An antibody Fv against a PemK/MazF family toxin

The binder covered a surface formed by a short helix, neighboring strands and several loops, including the N-terminus, of a type II toxin-antitoxin PemK/MazF family toxin from a Campylobacteraceae bacterium. All structures here were modeled rather than measured, so every effect on binding is a prediction.

Target sequence: MKRIEQGDIYLVNFGRKYNSEIGKIRPAVIVQHDMLNRTLPHVRYKGVLVVPLTTDDVITEYKITVSKRENLHKDSFIIANWICTIDYTHILFEKGRLTKLRAQEIEELKKRICALM

Starting Fv, numbered sequentially along each chain: VH: DVQLQESGPSLVKPSQTLSLTCSVTGDSSSSGAVSWIRKFPGNRLEYMGFVFDDEVIVYNPSLKSRISITRDTSKNQYYLDLNSVTTEDTATYYCANFSYEYWGQGTLVTVSA VL: DIVLTQSPATLSVTPGNSVSLSCRASQSVDNLLHWYQQKSHESPRLLIKYASTLVSGIPSRFSGSGSGTDFTLSINSVETEDFGMYFCQQTETAISTFGGGTKLEIK

In silico complex, binder last:
Amino acid sequence: MKRIEQGDIYLVNFGRKYNSEIGKIRPAVIVQHDMLNRTLPHVRYKGVLVVPLTTDDVITEYKITVSKRENLHKDSFIIANWICTIDYTHILFEKGRLTKLRAQEIEELKKRICALM
Amino acid sequence: DVQLQESGPSLVKPSQTLSLTCSVTGDSSSSGAVSWIRKFPGNRLEYMGFVFDDEVIVYNPSLKSRISITRDTSKNQYYLDLNSVTTEDTATYYCANFSYEYWGQGTLVTVSA
Amino acid sequence: DIVLTQSPATLSVTPGNSVSLSCRASQSVDNLLHWYQQKSHESPRLLIKYASTLVSGIPSRFSGSGSGTDFTLSINSVETEDFGMYFCQQTETAISTFGGGTKLEIK
Repeated sequence: MKRIEQGDIYLVNFGRKYNSEIGKIRPAVIVQHDMLNRTLPHVRYKGVLVVPLTTDDVITEYKITVSKRENLHKDSFIIANWICTIDYTHILFEKGRLTKLRAQEIEELKKRICALM
Repeated sequence: DVQLQESGPSLVKPSQTLSLTCSVTGDSSSSGAVSWIRKFPGNRLEYMGFVFDDEVIVYNPSLKSRISITRDTSKNQYYLDLNSVTTEDTATYYCANFSYEYWGQGTLVTVSA
Repeated sequence: DIVLTQSPATLSVTPGNSVSLSCRASQSVDNLLHWYQQKSHESPRLLIKYASTLVSGIPSRFSGSGSGTDFTLSINSVETEDFGMYFCQQTETAISTFGGGTKLEIK
């Protein structure tokens, strides 16, 4: 079972669509802490907490900019309230880990998610 | 089932741009990306890259200044452009789906004067 | 780049015998190592994904093992249709790489 880490960015299939029978694929950030990531081999329901990236520059106070970097050609944005849970098997490991958030970006993301509650 | 087919010229002159098309049929699972791979004379395989929604771009560094991979979303077609070719770009070019379970038949492109 | 070294470069075998092909990675690729067969004038055919998972439709005489840096493709009771080139591929990094191949030929 491939190990994932907080801040990793992978391509993720966000569920099945009735039209086309393919879910929407987006780059997404693994948000959950690494203690949860380490337990995935040992749990029945392998839910993973993620936030998708978008290139749409949404005007909101909950936006975090992820500047372009290795394998991300455009500036991307995280909209903190777009957090969701996906099944581990929806992480598309065939294309490898695209990149990883910087530690400061992870800390800012945590603040923005907590501020929504 | 997914079917992929490469098309384009079989002969390209040095310094020109090699342009290939990958046509995908039967696919709701390609998810907007194919990979391009080439096989040189002598059986060496080289991963060239893939592009997803022009926001995720993965190009082999050996090609990064010369390669462009794009998609026409309305036609389910993927395009490879390789600029400024030399005879060392002579190879069989393949496209493969996201999971590498389906490959096109390959197209031999010869670069010579 | 992660370098994949395949050995032997050529393997001669009499049909009915069993063989093992080696792939060694220059650094760990976890289980993100895949095996392909390619016959003359054909496209690569995925045999094994994730080191040990047999692809649907591939004969059960093919099996894979290993993790990290050392991987093995095994073929039990080689059949005449099995002769050709075999490649390993890693997908741990976004820039995938392939091994140099092992040619399986009739002895």

The starting design served as the running best when light-chain L32Y was tried. L32, in CDR-L1, lay against target K2 and F93. With tyrosine there, the complex was predicted to form far less readily. No reliable pose emerged, perhaps because the ring was too bulky for the site.

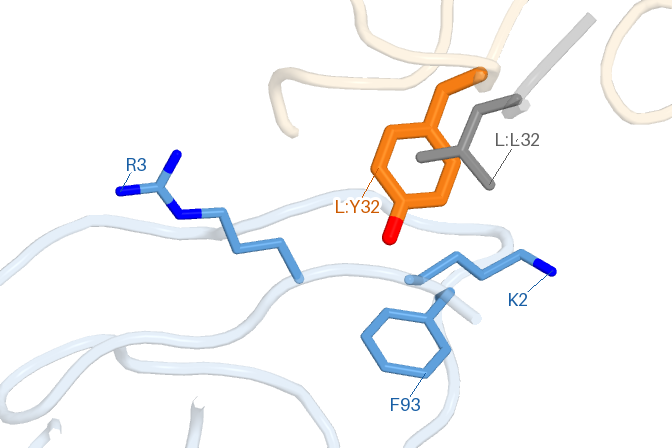
Light-chain L32Y near target K2, R3 and F93, with the old side chain gray, the new one orange and target residues blue. The close-ups each come from a single predicted structure, whose polar contacts are dashed; the description keeps to bonds found in a majority of the models.

Light-chain T91K replaced a CDR-L3 threonine resting against E94 in the target helix. Introduced into the running best, it produced a large predicted loss in binding. Lysine might have paired with the glutamate, but the model settled on no pose and left the loss unexplained.

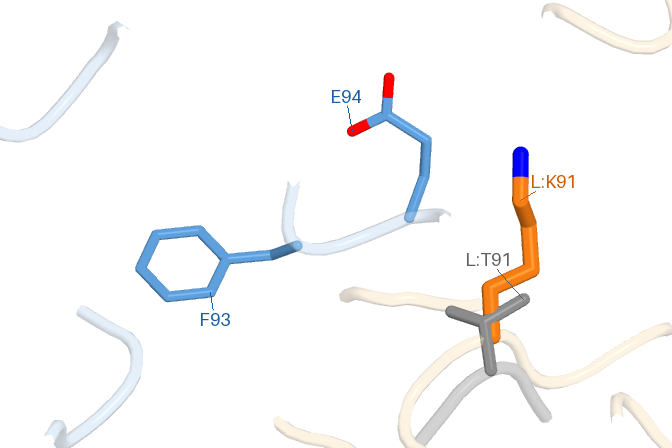
Light-chain T91K beside target F93 and E94.

Light-chain L32F again changed the leucine touching target K2 and F93. Relative to the running best, it was predicted to bind far worse. Its pose was also uncertain, which suggested that the ring, rather than tyrosine's hydroxyl, was the difficulty.

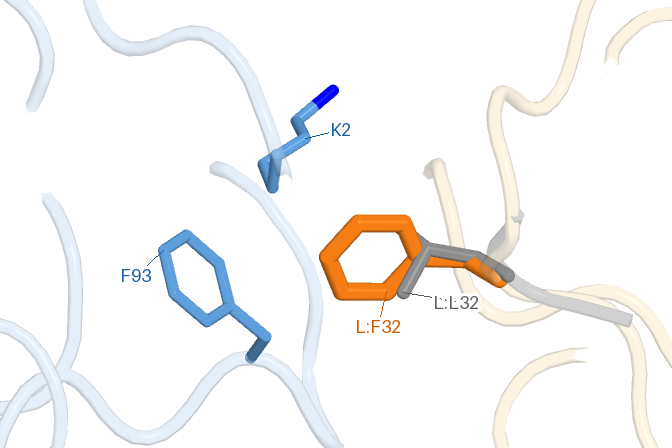
Light-chain L32F beside target K2 and F93.

Heavy-chain S31V and D53T came together. S31 grazed target I22, while D53, in CDR-H2, formed a salt bridge with target R26. The variant was predicted to be strongly affinity-lowering, and it lacked a dependable pose. Removing the charge pair may have mattered, but neither mutation was tested alone.

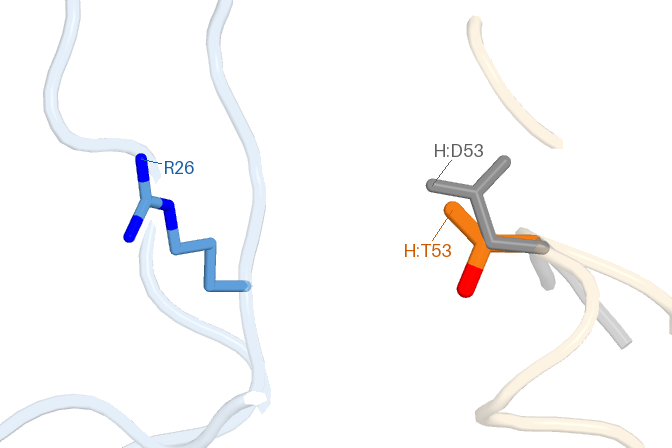
Heavy-chain D53T beside target R26.

Light-chain A94W changed a CDR-L3 alanine that brushed target N71, K95, G96 and R97. With this mutation, the complex was expected to form far less readily. The model could not place the binder with confidence, plausibly because an indole did not fit so enclosed a site.

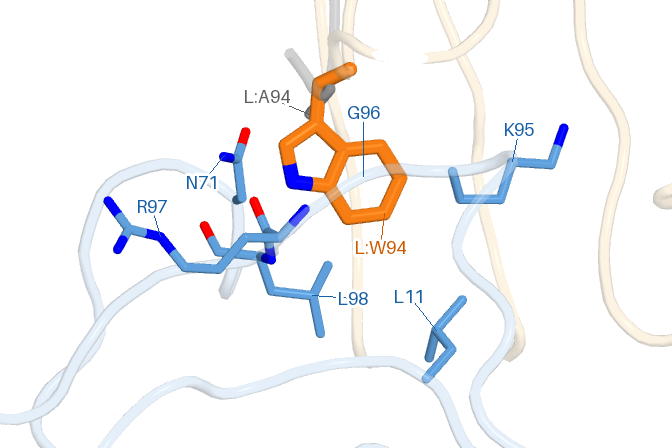
Light-chain A94W among target N71, K95, G96 and R97.

Heavy-chain V58Q and F98K altered a valine touching target N71 and a CDR-H3 ring lying against target L11, L92 and K95. Together they produced a large predicted loss in binding, with no reliable pose. Burying a positive charge among leucines and beside a lysine could have been costly, although the glutamine may have contributed.

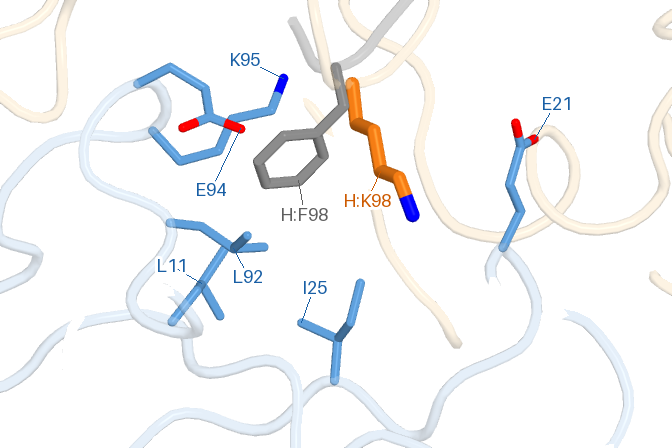
Heavy-chain F98K near target L11, L92 and K95.

Heavy-chain E55V was paired with light-chain D30Y. E55 formed a salt bridge with target R26, touched target P27 and T55, and hydrogen-bonded backbone to backbone with target H73. D30 lay against target K2 and paired with its charge. Relative to the running best, the variant was predicted to bind better, and both mutations were carried forward. The valine kept the backbone bond and the contact with target T55, while the tyrosine rested on target K2. Both salt bridges thus appeared dispensable, though the gain could not be assigned to either mutation.

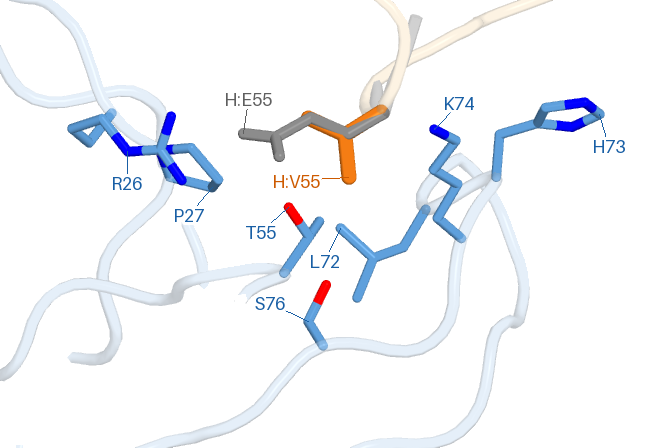
Heavy-chain E55V near target R26, P27, T55 and H73.

Heavy-chain F98Y added a hydroxyl to a ring that now touched target L92 and K95, with a backbone hydrogen bond to the latter. The variant was predicted to be affinity-preserving and was not retained. Of those contacts Y98 kept only L92, while heavy-chain Y100 gained one with target E94, possibly offsetting the losses.

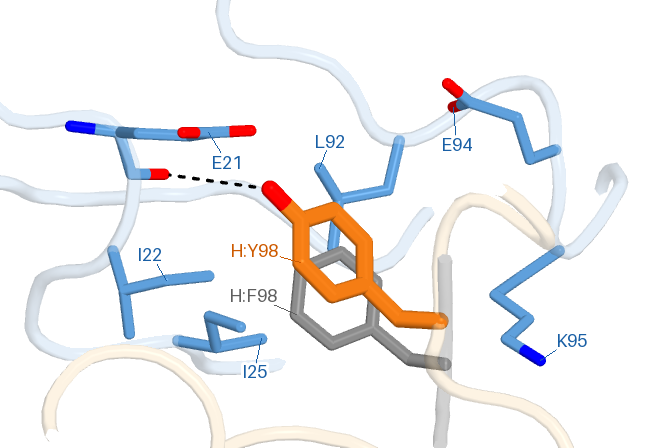
Heavy-chain F98Y near target L92, E94 and K95.

Heavy-chain S30H changed a CDR-H1 serine that skimmed target G23 and I25. The complex was expected to form about as readily, so the running best stood. The histidine only grazed target I22, as might be expected at the rim of an interface.

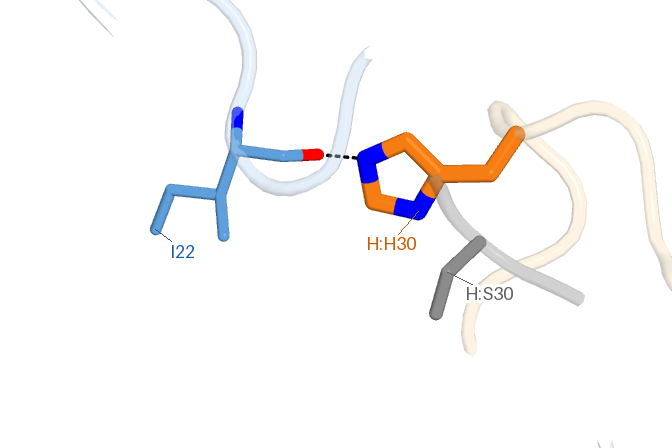
Heavy-chain S30H near target I22, with the old binder laid onto the new pose.

Heavy-chain S30Y and D54Y changed that same serine and an aspartate salt-bridged to target K74. Introduced into the running best, they produced no net change in predicted binding and were set aside. The tyrosine at 30 found no stable partner, and Y54 lay against target K74. Heavy-chain I57 exchanged its backbone bond to target N71 for one to target H73, which heavy-chain Y59 now touched. These contacts may have compensated for the lost charge pair.

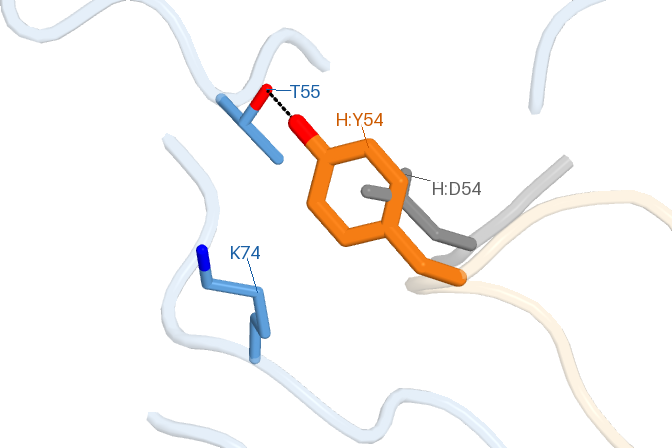
Heavy-chain D54Y near target T55 and K74.

Heavy-chain S29I came with the reversion light-chain Y30D. S29 brushed target I22 and G23, and Y30 rested on target K2. The variant was expected to bind about the same, leaving the running best unchanged. The isoleucine made no lasting contact, and the aspartate only grazed target K2. New CDR-H2 contacts with target L11 and H73 may have masked any cost of the reversion.

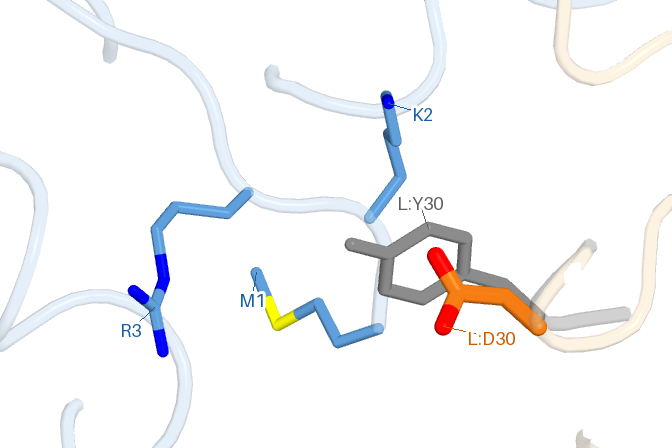
Light-chain Y30D near target M1, K2 and R3.

Heavy-chain D54A and light-chain S96H changed the aspartate paired with target K74 and a CDR-L3 serine with no stable target contact. The variant was predicted to be affinity-enhancing and became the running best. A54 only skimmed target H73 and K74, while H96 hydrogen-bonded to the backbone of target E94 and lay against target K95. CDR-H2 gained contacts with target L11, L72 and H73 but lost target T55, and heavy-chain S35 and Y100 lost hydrogen bonds to target K95. The histidine's reach to the helix was a plausible source of the gain, but it was never isolated.

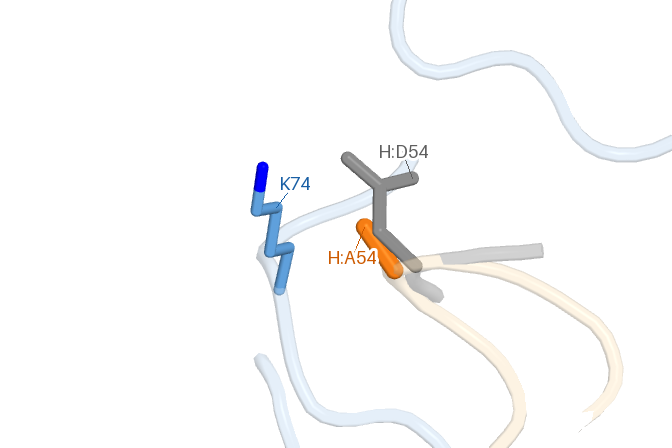
Heavy-chain D54A beside target K74.

Light-chain Y30E replaced a ring that now covered target M1 and K2. The complex was predicted to form less readily. The glutamate touched only K2, without a salt bridge. Light-chain H96 gained a hydrogen bond to the backbone of target K95, but light-chain E92 lost its backbone bond to target K2, suggesting a looser hold on the N-terminus.

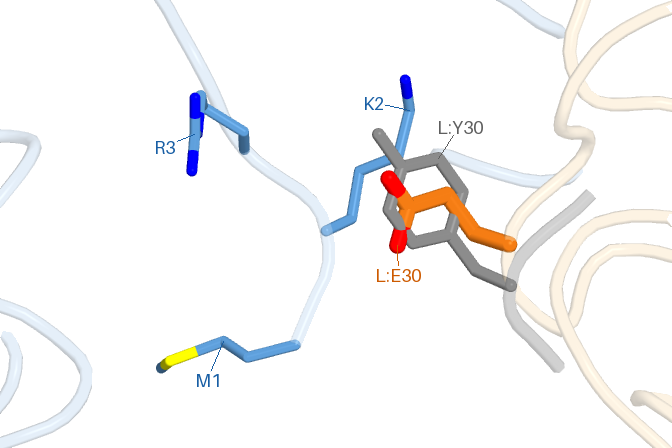
Light-chain Y30E near target M1, K2 and R3.

Light-chain Y30S removed the same ring from target M1 and K2. Introduced into the running best, it produced a predicted loss in binding. The serine scarcely reached K2, and the backbone bond from light-chain E92 again disappeared, consistent with a role for the ring in steadying this corner.

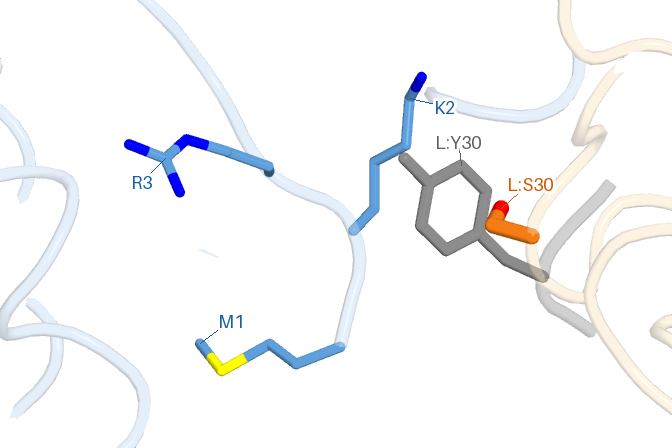
Light-chain Y30S near target M1, K2 and R3.

Light-chain Y30I put a branched aliphatic group in place of the ring on target M1 and K2. Relative to the running best, it was predicted to bind far worse. No trustworthy pose was found, but hydrophobicity alone seemed a poor substitute for tyrosine's flat shape.

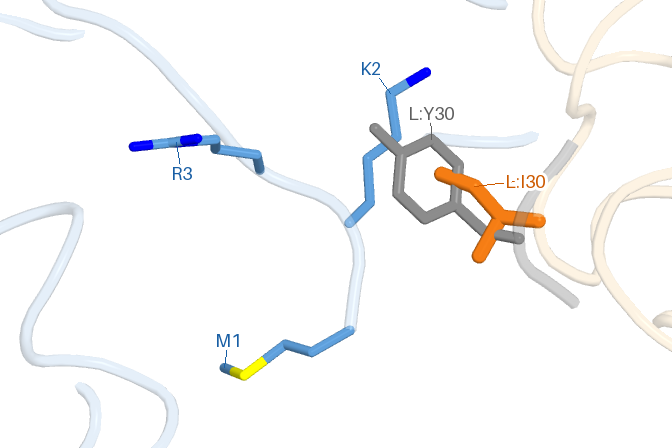
Light-chain Y30I near target M1, K2 and R3.

Light-chain T91R replaced the threonine that touched target E94 and now also hydrogen-bonded to its backbone. The variant was predicted to be strongly affinity-enhancing and was kept. R91 lay along target E94 and formed a salt bridge with it. Charge alone did not explain the gain, given the earlier result with lysine. Arginine's longer reach and planar guanidinium may have suited the site, or the intervening mutations may have changed what fitted there.

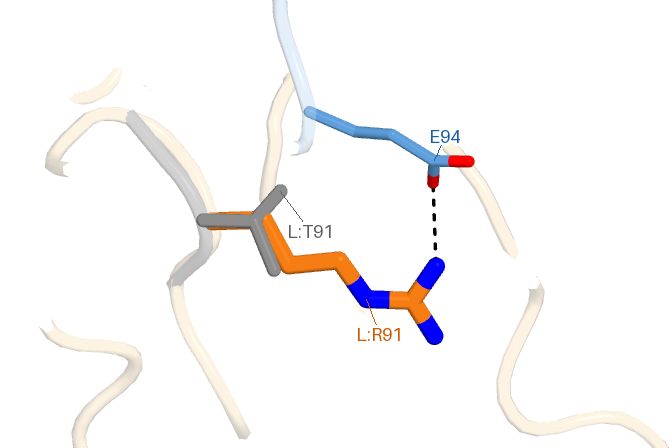
Light-chain T91R beside target E94.

This variant was the best overall and was predicted to bind far better than the start. It carried heavy-chain D54A and E55V with light-chain D30Y, T91R and S96H.

Final Fv: VH: DVQLQESGPSLVKPSQTLSLTCSVTGDSSSSGAVSWIRKFPGNRLEYMGFVFDAVVIVYNPSLKSRISITRDTSKNQYYLDLNSVTTEDTATYYCANFSYEYWGQGTLVTVSA VL: DIVLTQSPATLSVTPGNSVSLSCRASQSVYNLLHWYQQKSHESPRLLIKYASTLVSGIPSRFSGSGSGTDFTLSINSVETEDFGMYFCQQRETAIHTFGGGTKLEIK

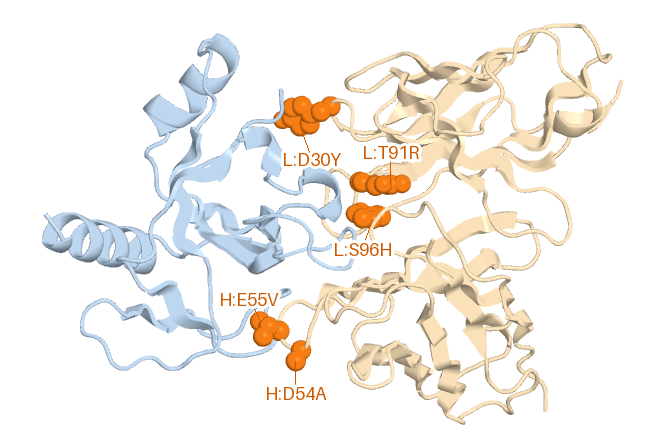
The final complex, with the target pale blue, the binder pale orange and side chains that differ from the start as orange spheres.

The predictions favored a binder that gripped the target helix at E94 and K95, using arginine at light-chain 91 and, less certainly, histidine at light-chain 96. At target M1 and K2 they favored tyrosine at light-chain 30, alongside the salt bridge from light-chain E92. Heavy-chain F50, F52, V56 and an aromatic residue at 98 covered the hydrophobic patch of target L11, I25, P27, L92 and L98. Heavy-chain V55 and I57 held target H73 and N71 through backbone bonds, and acids were unnecessary at heavy-chain 54 and 55.

The predictions disfavored rings at light-chain 32, tryptophan at light-chain 94, glutamate, serine or isoleucine at light-chain 30 and, in the starting design, lysine at light-chain 91. Heavy-chain D53T and F98K also warranted caution, although each was seen only with a second mutation.